Tuning a nanobody against a DUF3168 protein

The target, a DUF3168 domain-containing protein from Pseudomonadota: MSYAAAAALQMAVFRRLSTAPALAGVAVHDALPPSPPGLFVLIGPEEVRDASDQSGEGADHRLVISVISDAEGFLAAKTVSVAISDLLAGPMPTLSRGRLVRLSFDRAVARRIGEGAVRRIDLTFRARIEL

The starting nanobody: QVQLVESGGGLVQAGGSLRLSCAASGFTISTSYSAWYRQAPGKEREWVAAISWSGGNKRYADSVKGRFTISRDNAKNTVYLQMNSLKPEDTAVYYCNVLTLGNDPDDDDYWGQGTQVTVSA

Predicted starting complex, target first:
């Protein structure tokens, strides 16, 4: 089942980001809270494709992590985005199911939304998971 | 159904005040960016004010700074525009706009039907 590790990947990423000293004081969520703070990280959405090969079952995951800020300017959001990128470039986390073979940065998109009241940076990461 | 309903418009003399309300139903504004726009006859719709979901970022068009105040009451699911020191050039239909936060920034951009504000000299 190529989707079998999706929850494990999300939880591992959540734990890595939510416990990191580099992101101290920055709220990390995997669902939009009822009253979000003015700067926060939102994990998701995710796309999963079957990538099984001769060695066994596997899947490629595309995970988006968003940094959302109501500050004037991008510096706060970019600072958090850099920290996220650095944290996810480090040692592979251990998954509760499946083995994370690769986790790499793919792209980042920065947007001004709502006439400049919202800064949003969407970071896309790709993960290869062997089951 | 998602709806935004503006109210509080009317006729007022120059120098007067009005308070516009934008009541949301079908979703909660506590996770939404909110804005006011206005459109005068024969002109393009223009942005007036905006407030972030937390209330920590309020922004105003230069033409209204110091006179208008945007605010929100999440318990009442309502956004407000307090308009003071009104001028005839503030005469317009005022529209509430709400963009919900989510995983897709192109989603859920809602508009009200508008409320008329007329400022007489």
């Amino acid at each position: 089942m190529s989707y079998a590790a999706a929850a494990a990947l999300q939880m591992a990423v959540f734990r890595r980001l939510s416990t990191a000293p580099a992101l101290a004081g920055v709220a990390v969520h995997d669902a939009l809270p009822p009253s979000p703070p003015g700067l926060f990280v939102l994990i998701g959405p995710e796309e999963v494709r079957d990538a099984s090969d001769q060695s066994g079952e596997g899947a490629d995951h595309r995970l988006v992590i968003s940094v959302i800020s109501d500050a004037e300017g991008f510096l706060a959001a970019k600072t958090v985005s850099v920290a996220i990128s650095d944290l996810l470039a480090g040692p592979m986390p251990t998954l509760s199911r499946g083995r994370l073979v690769r986790l790499s940065f793919d792209r980042a998109v920065a947007r001004r939304i709502g006439e400049g009241a919202v800064r949003r940076i969407d970071l896309t990461f790709r993960a290869r998971i062997e089951l | 159904q998602v709806q935004l309903v503006e109210s509080g418009g009317g006729l007022v003399q120059a120098g007067g005040s009005l308070r516009l309300s934008c009541a949301a139903s079908g979703f909660t504004i506590s996770t939404s960016y909110s804005a006011w726009y206005r459109q005068a006859p024969g002109k393009e719709r223009e942005w007036v004010a905006a407030i972030s979901w937390s209330g920590g970022n309020k922004r105003y068009a230069d033409s209204v700074k110091g006179r208008f105040t945007i605010s929100r009451d999440n318990a009442k699911n309502t956004v407000y525009l307090q308009m003071n020191s009104l001028k005839p050039e503030d005469t317009a239909v005022y529209y509430c706009n709400v963009l919900t936060l989510g995983n897709d920034p192109d989603d859920d951009d809602y508009w009200g039907q508008g409320t008329q504000v007329t400022v007489s000299a």

The site joined a hydrophobic patch on the target (Leu32, Pro36, Phe40, Ile68, Val118) to the loop around Gly114, with Asp70, Glu115, Arg111 and Arg120 supplying charge. All structures and binding outcomes here were computed, not measured. Residues are numbered sequentially along each chain, without an antibody scheme. Each mutant was made from and compared with the incumbent, the best design so far.

L101I was predicted to be about equivalent to the incumbent. In the binder's CDR3, Leu101 lay against target Leu32 and Phe40, and isoleucine kept both contacts. This part of the patch apparently accepted either branching pattern.

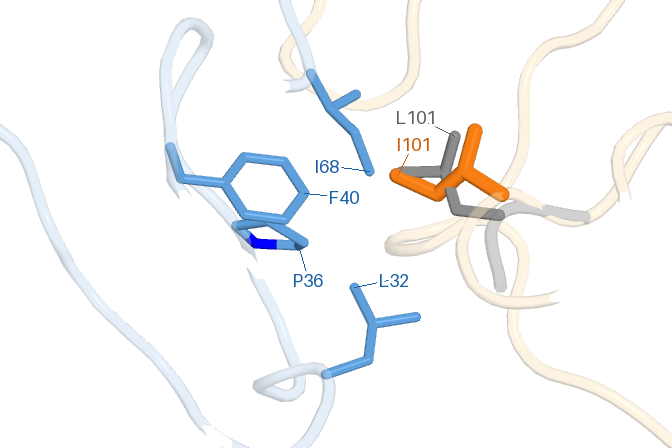
L101I beside target Leu32, Phe40 and Ile68, with the old side chain gray, the new one orange and target residues blue. Here and below, any dashes link polar atoms that lie close in one sampled model; the description keeps to bonds found in a majority of the models.

W53I probably left the binder holding the target less tightly. Trp53 in CDR2 had covered target Pro36, Phe40, Ile68 and Val118 and hydrogen-bonded to the backbone of Pro36 and Pro37. The mutant could not be placed reliably, suggesting that isoleucine was a poor substitute for a broad aromatic ring.

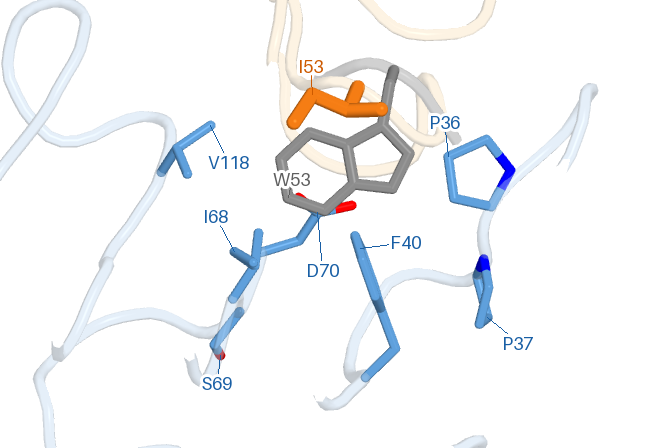
W53I beside target Pro36, Phe40, Ile68 and Val118.

For P105T, predicted binding held steady. The CDR3 proline had rested on target Arg111 and Arg120, whereas threonine only grazed them and Asp122. Binder Trp53 meanwhile gained contact with target Pro37. The proline's packing seemed dispensable, but the change was not kept.

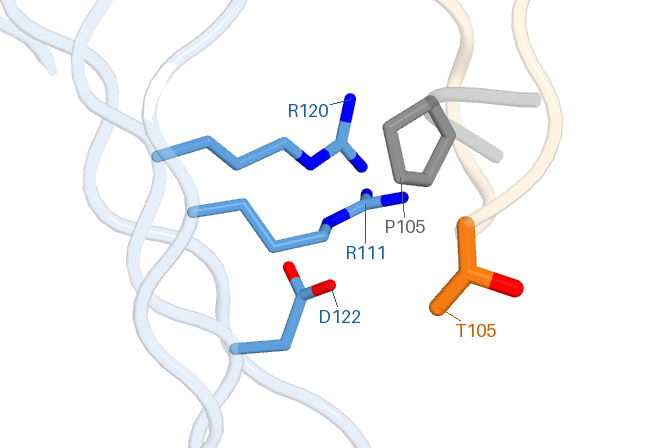
P105T near target Arg111, Arg120 and Asp122, with the old binder overlaid on the new pose.

S30E, W53T, N57S and N103Y together were modelled as weaker than the incumbent. The original residues had all formed hydrogen bonds, to target Pro34, Pro36 and Pro37, Asp70, and Arg120, respectively. No dependable pose emerged. Losing the binder's ring at 53 was a plausible cause, though the four effects could not be separated.

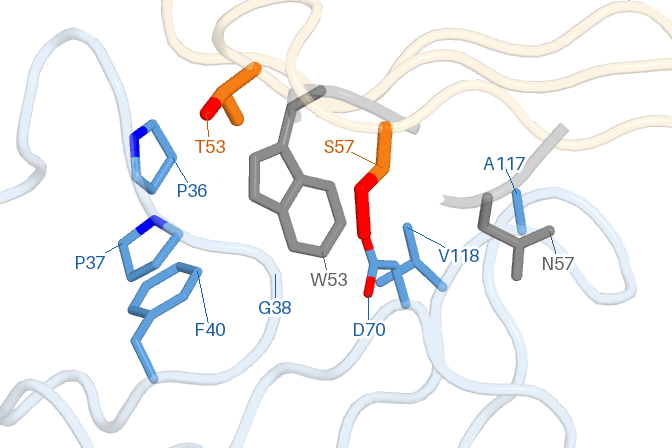
W53T and N57S near target Pro36, Phe40 and Asp70.

T31L was expected to loosen the binder's hold. Thr31 in CDR1 had nestled against target Leu32, Pro34 and Pro36, and with leucine the binding geometry became uncertain. The longer side chain may have been harder to seat against this proline-rich loop, at least in this design.

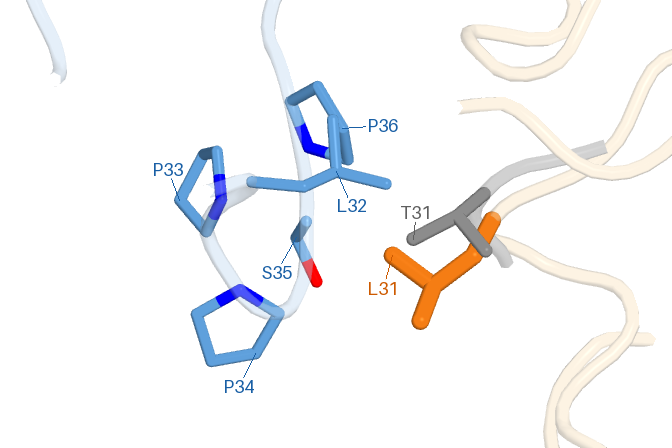
T31L beside target Leu32, Pro34 and Pro36.

With S52A, computed binding worsened. Ser52 in CDR2 had touched target Asp70 and hydrogen-bonded to it, and the mutant found no convincing placement. Alanine is serine without the hydroxyl, so that bond likely mattered.

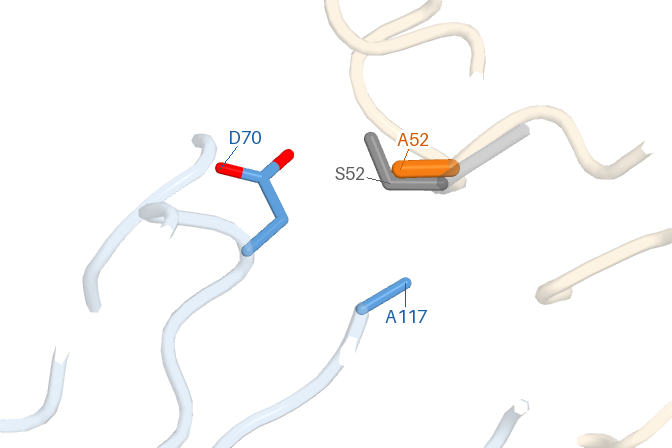
S52A beside target Asp70 and Ala117.

The combination of Y33W, G56M, L101T and D106F was predicted to be weaker than the incumbent. Binder Tyr33 had hydrogen-bonded to the target's Gly114 backbone, Gly56 had brushed Asp70, Leu101 had met the hydrophobic patch, and Asp106 had formed a salt bridge with Arg111. Added bulk, reduced hydrophobicity or lost charge could each have hurt, and there was no trustworthy pose to inspect. The starting design remained the incumbent.

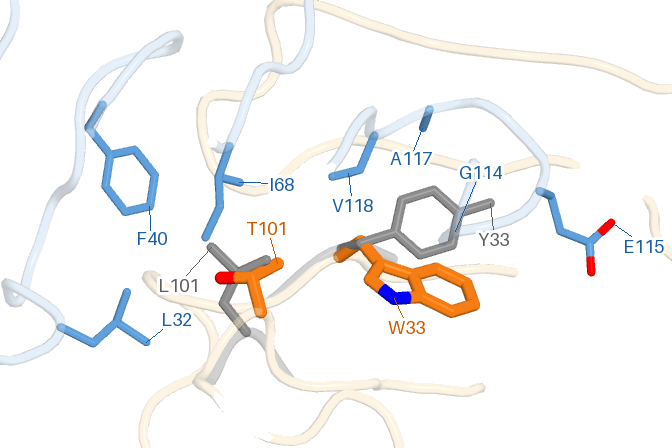
Y33W and L101T near target Leu32, Phe40, Gly114 and Val118.

Y33I left the binder gripping far more tightly in the prediction. Tyr33 in CDR1 had lain against target Gly114, Ala117 and Val118. Isoleucine gave up Ala117 and the hydrogen bond to Gly114, but still packed against Gly114 and Val118 and newly reached Ile113. Binder Tyr37 and Trp53 also gained packing on target Glu115 and Pro37, respectively. A compact hydrophobic fit was apparently worth more here than the hydrogen bond. This mutant became the incumbent.

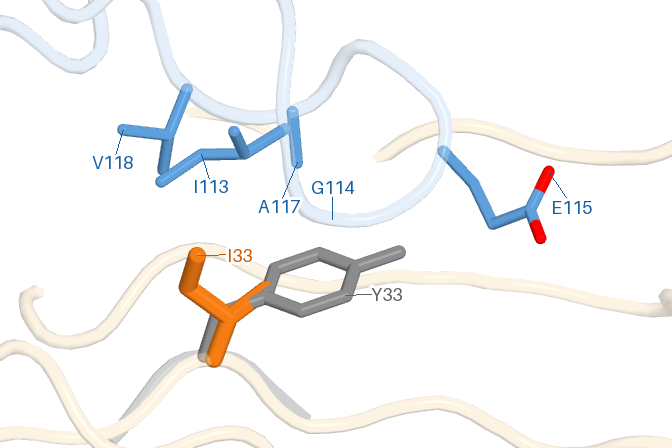
Y33I beside target Ile113, Gly114, Ala117 and Val118.

After D104S, modelled binding was steady, and the incumbent stayed. Both residues at this CDR3 position only skimmed target Arg120, so the aspartate's charge probably contributed little despite the nearby arginine.

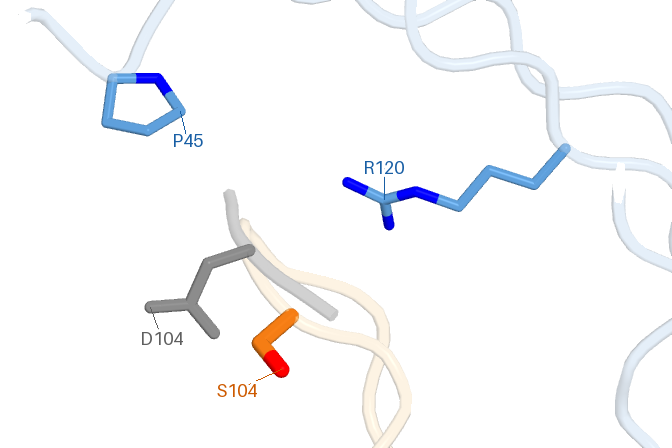
D104S near target Pro45 and Arg120.

S30N, G56Q, N103Q and D107G were together computed to be about equivalent to the incumbent. Binder Gln103 traded contact with target Pro45 for packing on Leu42 and Gly44 and hydrogen bonds with Asp30, Ile43 and Arg120. Binder position 30 lost its bond to the target's Pro34 backbone, while 56 stayed marginal and 107 made no lasting contact. The extra contacts brought no net gain, and the changes were dropped.

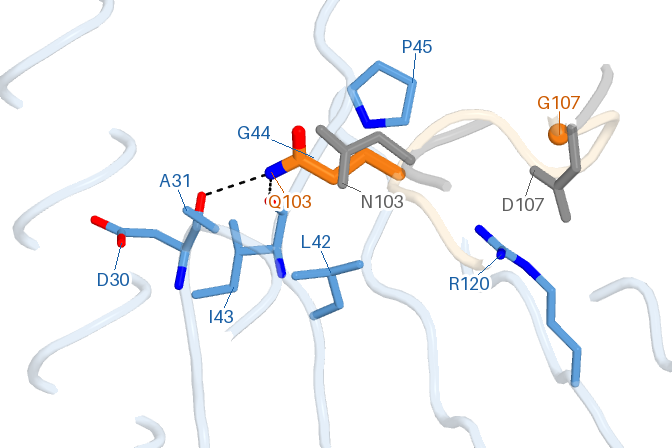
N103Q and D107G with target Asp30, Leu42, Ile43 and Arg120.

S34V, W53F, G102T and D108K were predicted to tighten binding. Binder Phe53 lost tryptophan's hydrogen bonds but still covered target Pro36, Gly38, Phe40, Ile68 and Val118, suggesting that the aromatic face was the important feature. Binder Thr102 kept the backbone bond to target Arg120, and Val34 and Lys108 had no persistent partner on the target. Elsewhere, binder Asn103 gained packing on target Leu42, and the backbone of binder Pro105 bonded to target Arg111. No single change could be credited, and all four passed into the new incumbent.

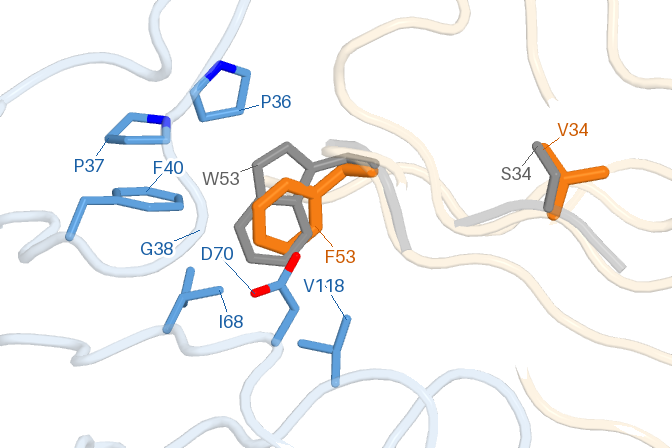
W53F and S34V with target Pro36, Phe40, Ile68 and Val118.

With T31L, I33N, S54R and G56H, predicted binding worsened sharply. Binder Leu31 kept threonine's partners, so leucine could fit there, and His56 stayed peripheral. Polar Asn33, however, lost contact with target Ile113. Binder Arg54 replaced a hydrogen bond to target Asp70 with a salt bridge, while binder Ser52 and Asn57 lost their hold on that aspartate. Either disturbance could have outweighed the new contacts.

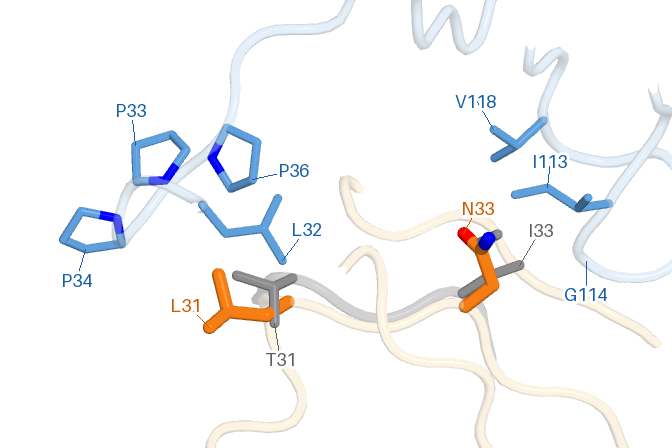
T31L and I33N near target Leu32, Pro34, Ile113 and Val118.

T31I, F53R, G56S and L99T were modelled as far weaker than the incumbent, and the pose was unresolved. Binder Thr31 had met the target's proline-rich loop, Gly56 had hardly reached Asp70, Phe53 had covered the hydrophobic patch, and Leu99 had leaned on Ile113. Putting a charged arginine on that patch was a likely liability, although it was not tested alone.

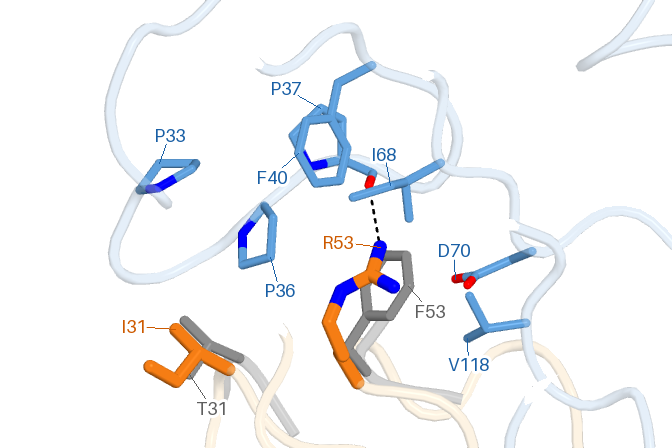
F53R and T31I near target Pro36, Phe40, Ile68 and Val118.

The reversion I33Y was expected to leave the binder bound far less tightly. Isoleucine had fitted against target Ile113, Gly114 and Val118, and restoring tyrosine left no reliable placement. This reinforced the preference for isoleucine, though the contacts did not explain why tyrosine had allowed a pose in the starting design.

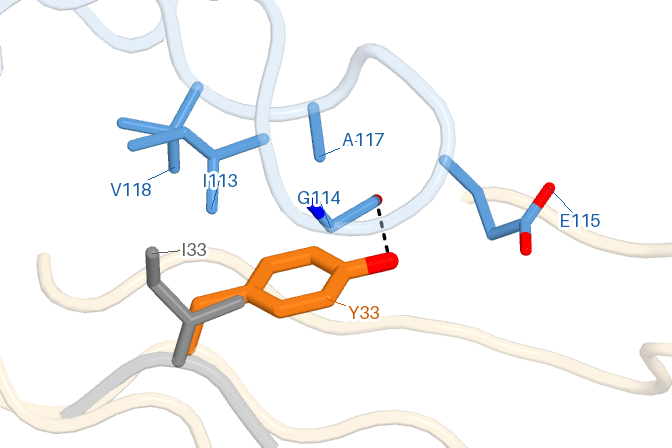
I33Y beside target Ile113, Gly114 and Val118.

For T31V, A50V, S52T and R59F, computed binding worsened greatly. Binder Val31 retained threonine's contacts, Thr52 kept the bond to target Asp70, and Val50, Thr52 and Phe59 all pressed on target Ala117. Binder Arg59's bond to the target's Glu115 backbone was gone, and binder Asn57 lost its contacts with target Asp70 and Ala117. Crowding around Ala117 may have displaced these polar interactions.

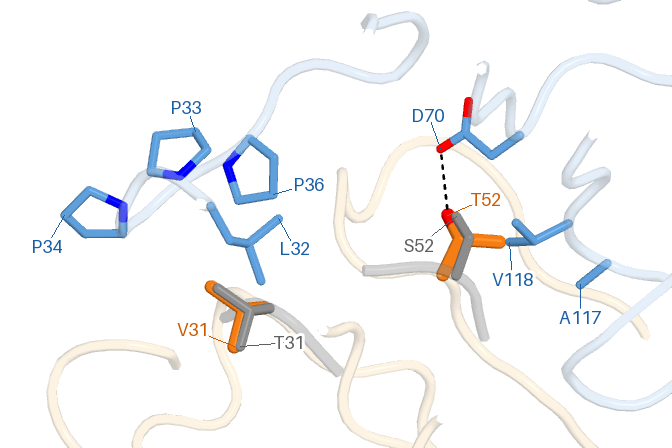
T31V and S52T near target Pro34, Asp70, Ala117 and Val118.

The best design carried Y33I, S34V, W53F, G102T and D108K. It had a confidently modelled interface and was predicted to bind far better than the starting nanobody.

Its sequence: QVQLVESGGGLVQAGGSLRLSCAASGFTISTSIVAWYRQAPGKEREWVAAISFSGGNKRYADSVKGRFTISRDNAKNTVYLQMNSLKPEDTAVYYCNVLTLTNDPDDKDYWGQGTQVTVSA

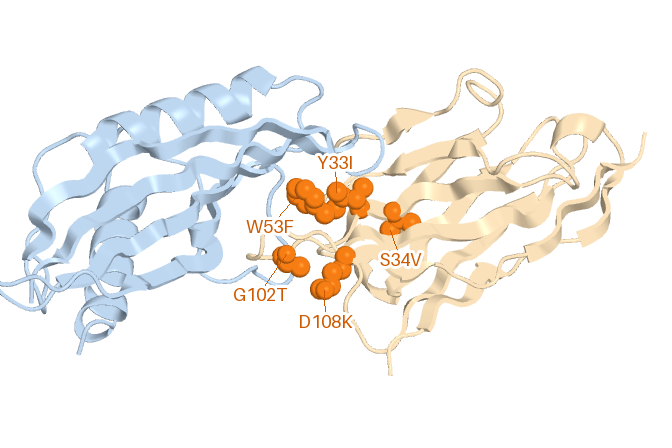
The final complex, with the target pale blue, the binder pale orange and side chains that differ from the start as orange spheres.

Overall, the predictions favored two hydrophobic anchors on the binder: isoleucine at 33 against target Ile113 and Val118, and an aromatic ring at 53 over target Pro36, Phe40 and Ile68. Leu99 and a leucine or isoleucine at 101 extended the binder's packing, and Thr31 suited the target's proline-rich loop.

Around these, the favored designs kept small polar residues (Ser52, Ser54, Asn57) at target Asp70, and Tyr37, Trp47 and Arg59 around target Glu115 and Gly116. CDR3 met target Arg111 and Arg120 through backbone bonds and an aspartate, Asp107 in the final design, and tolerated changes at 103 to 105. The predictions disfavored tyrosine at binder position 33, a nonaromatic residue at 53, leucine at 31 and loss of the hydroxyl at 52. On the less certain evidence of combined changes, they also argued against asparagine at 33 and extra bulk near target Asp70 and Ala117.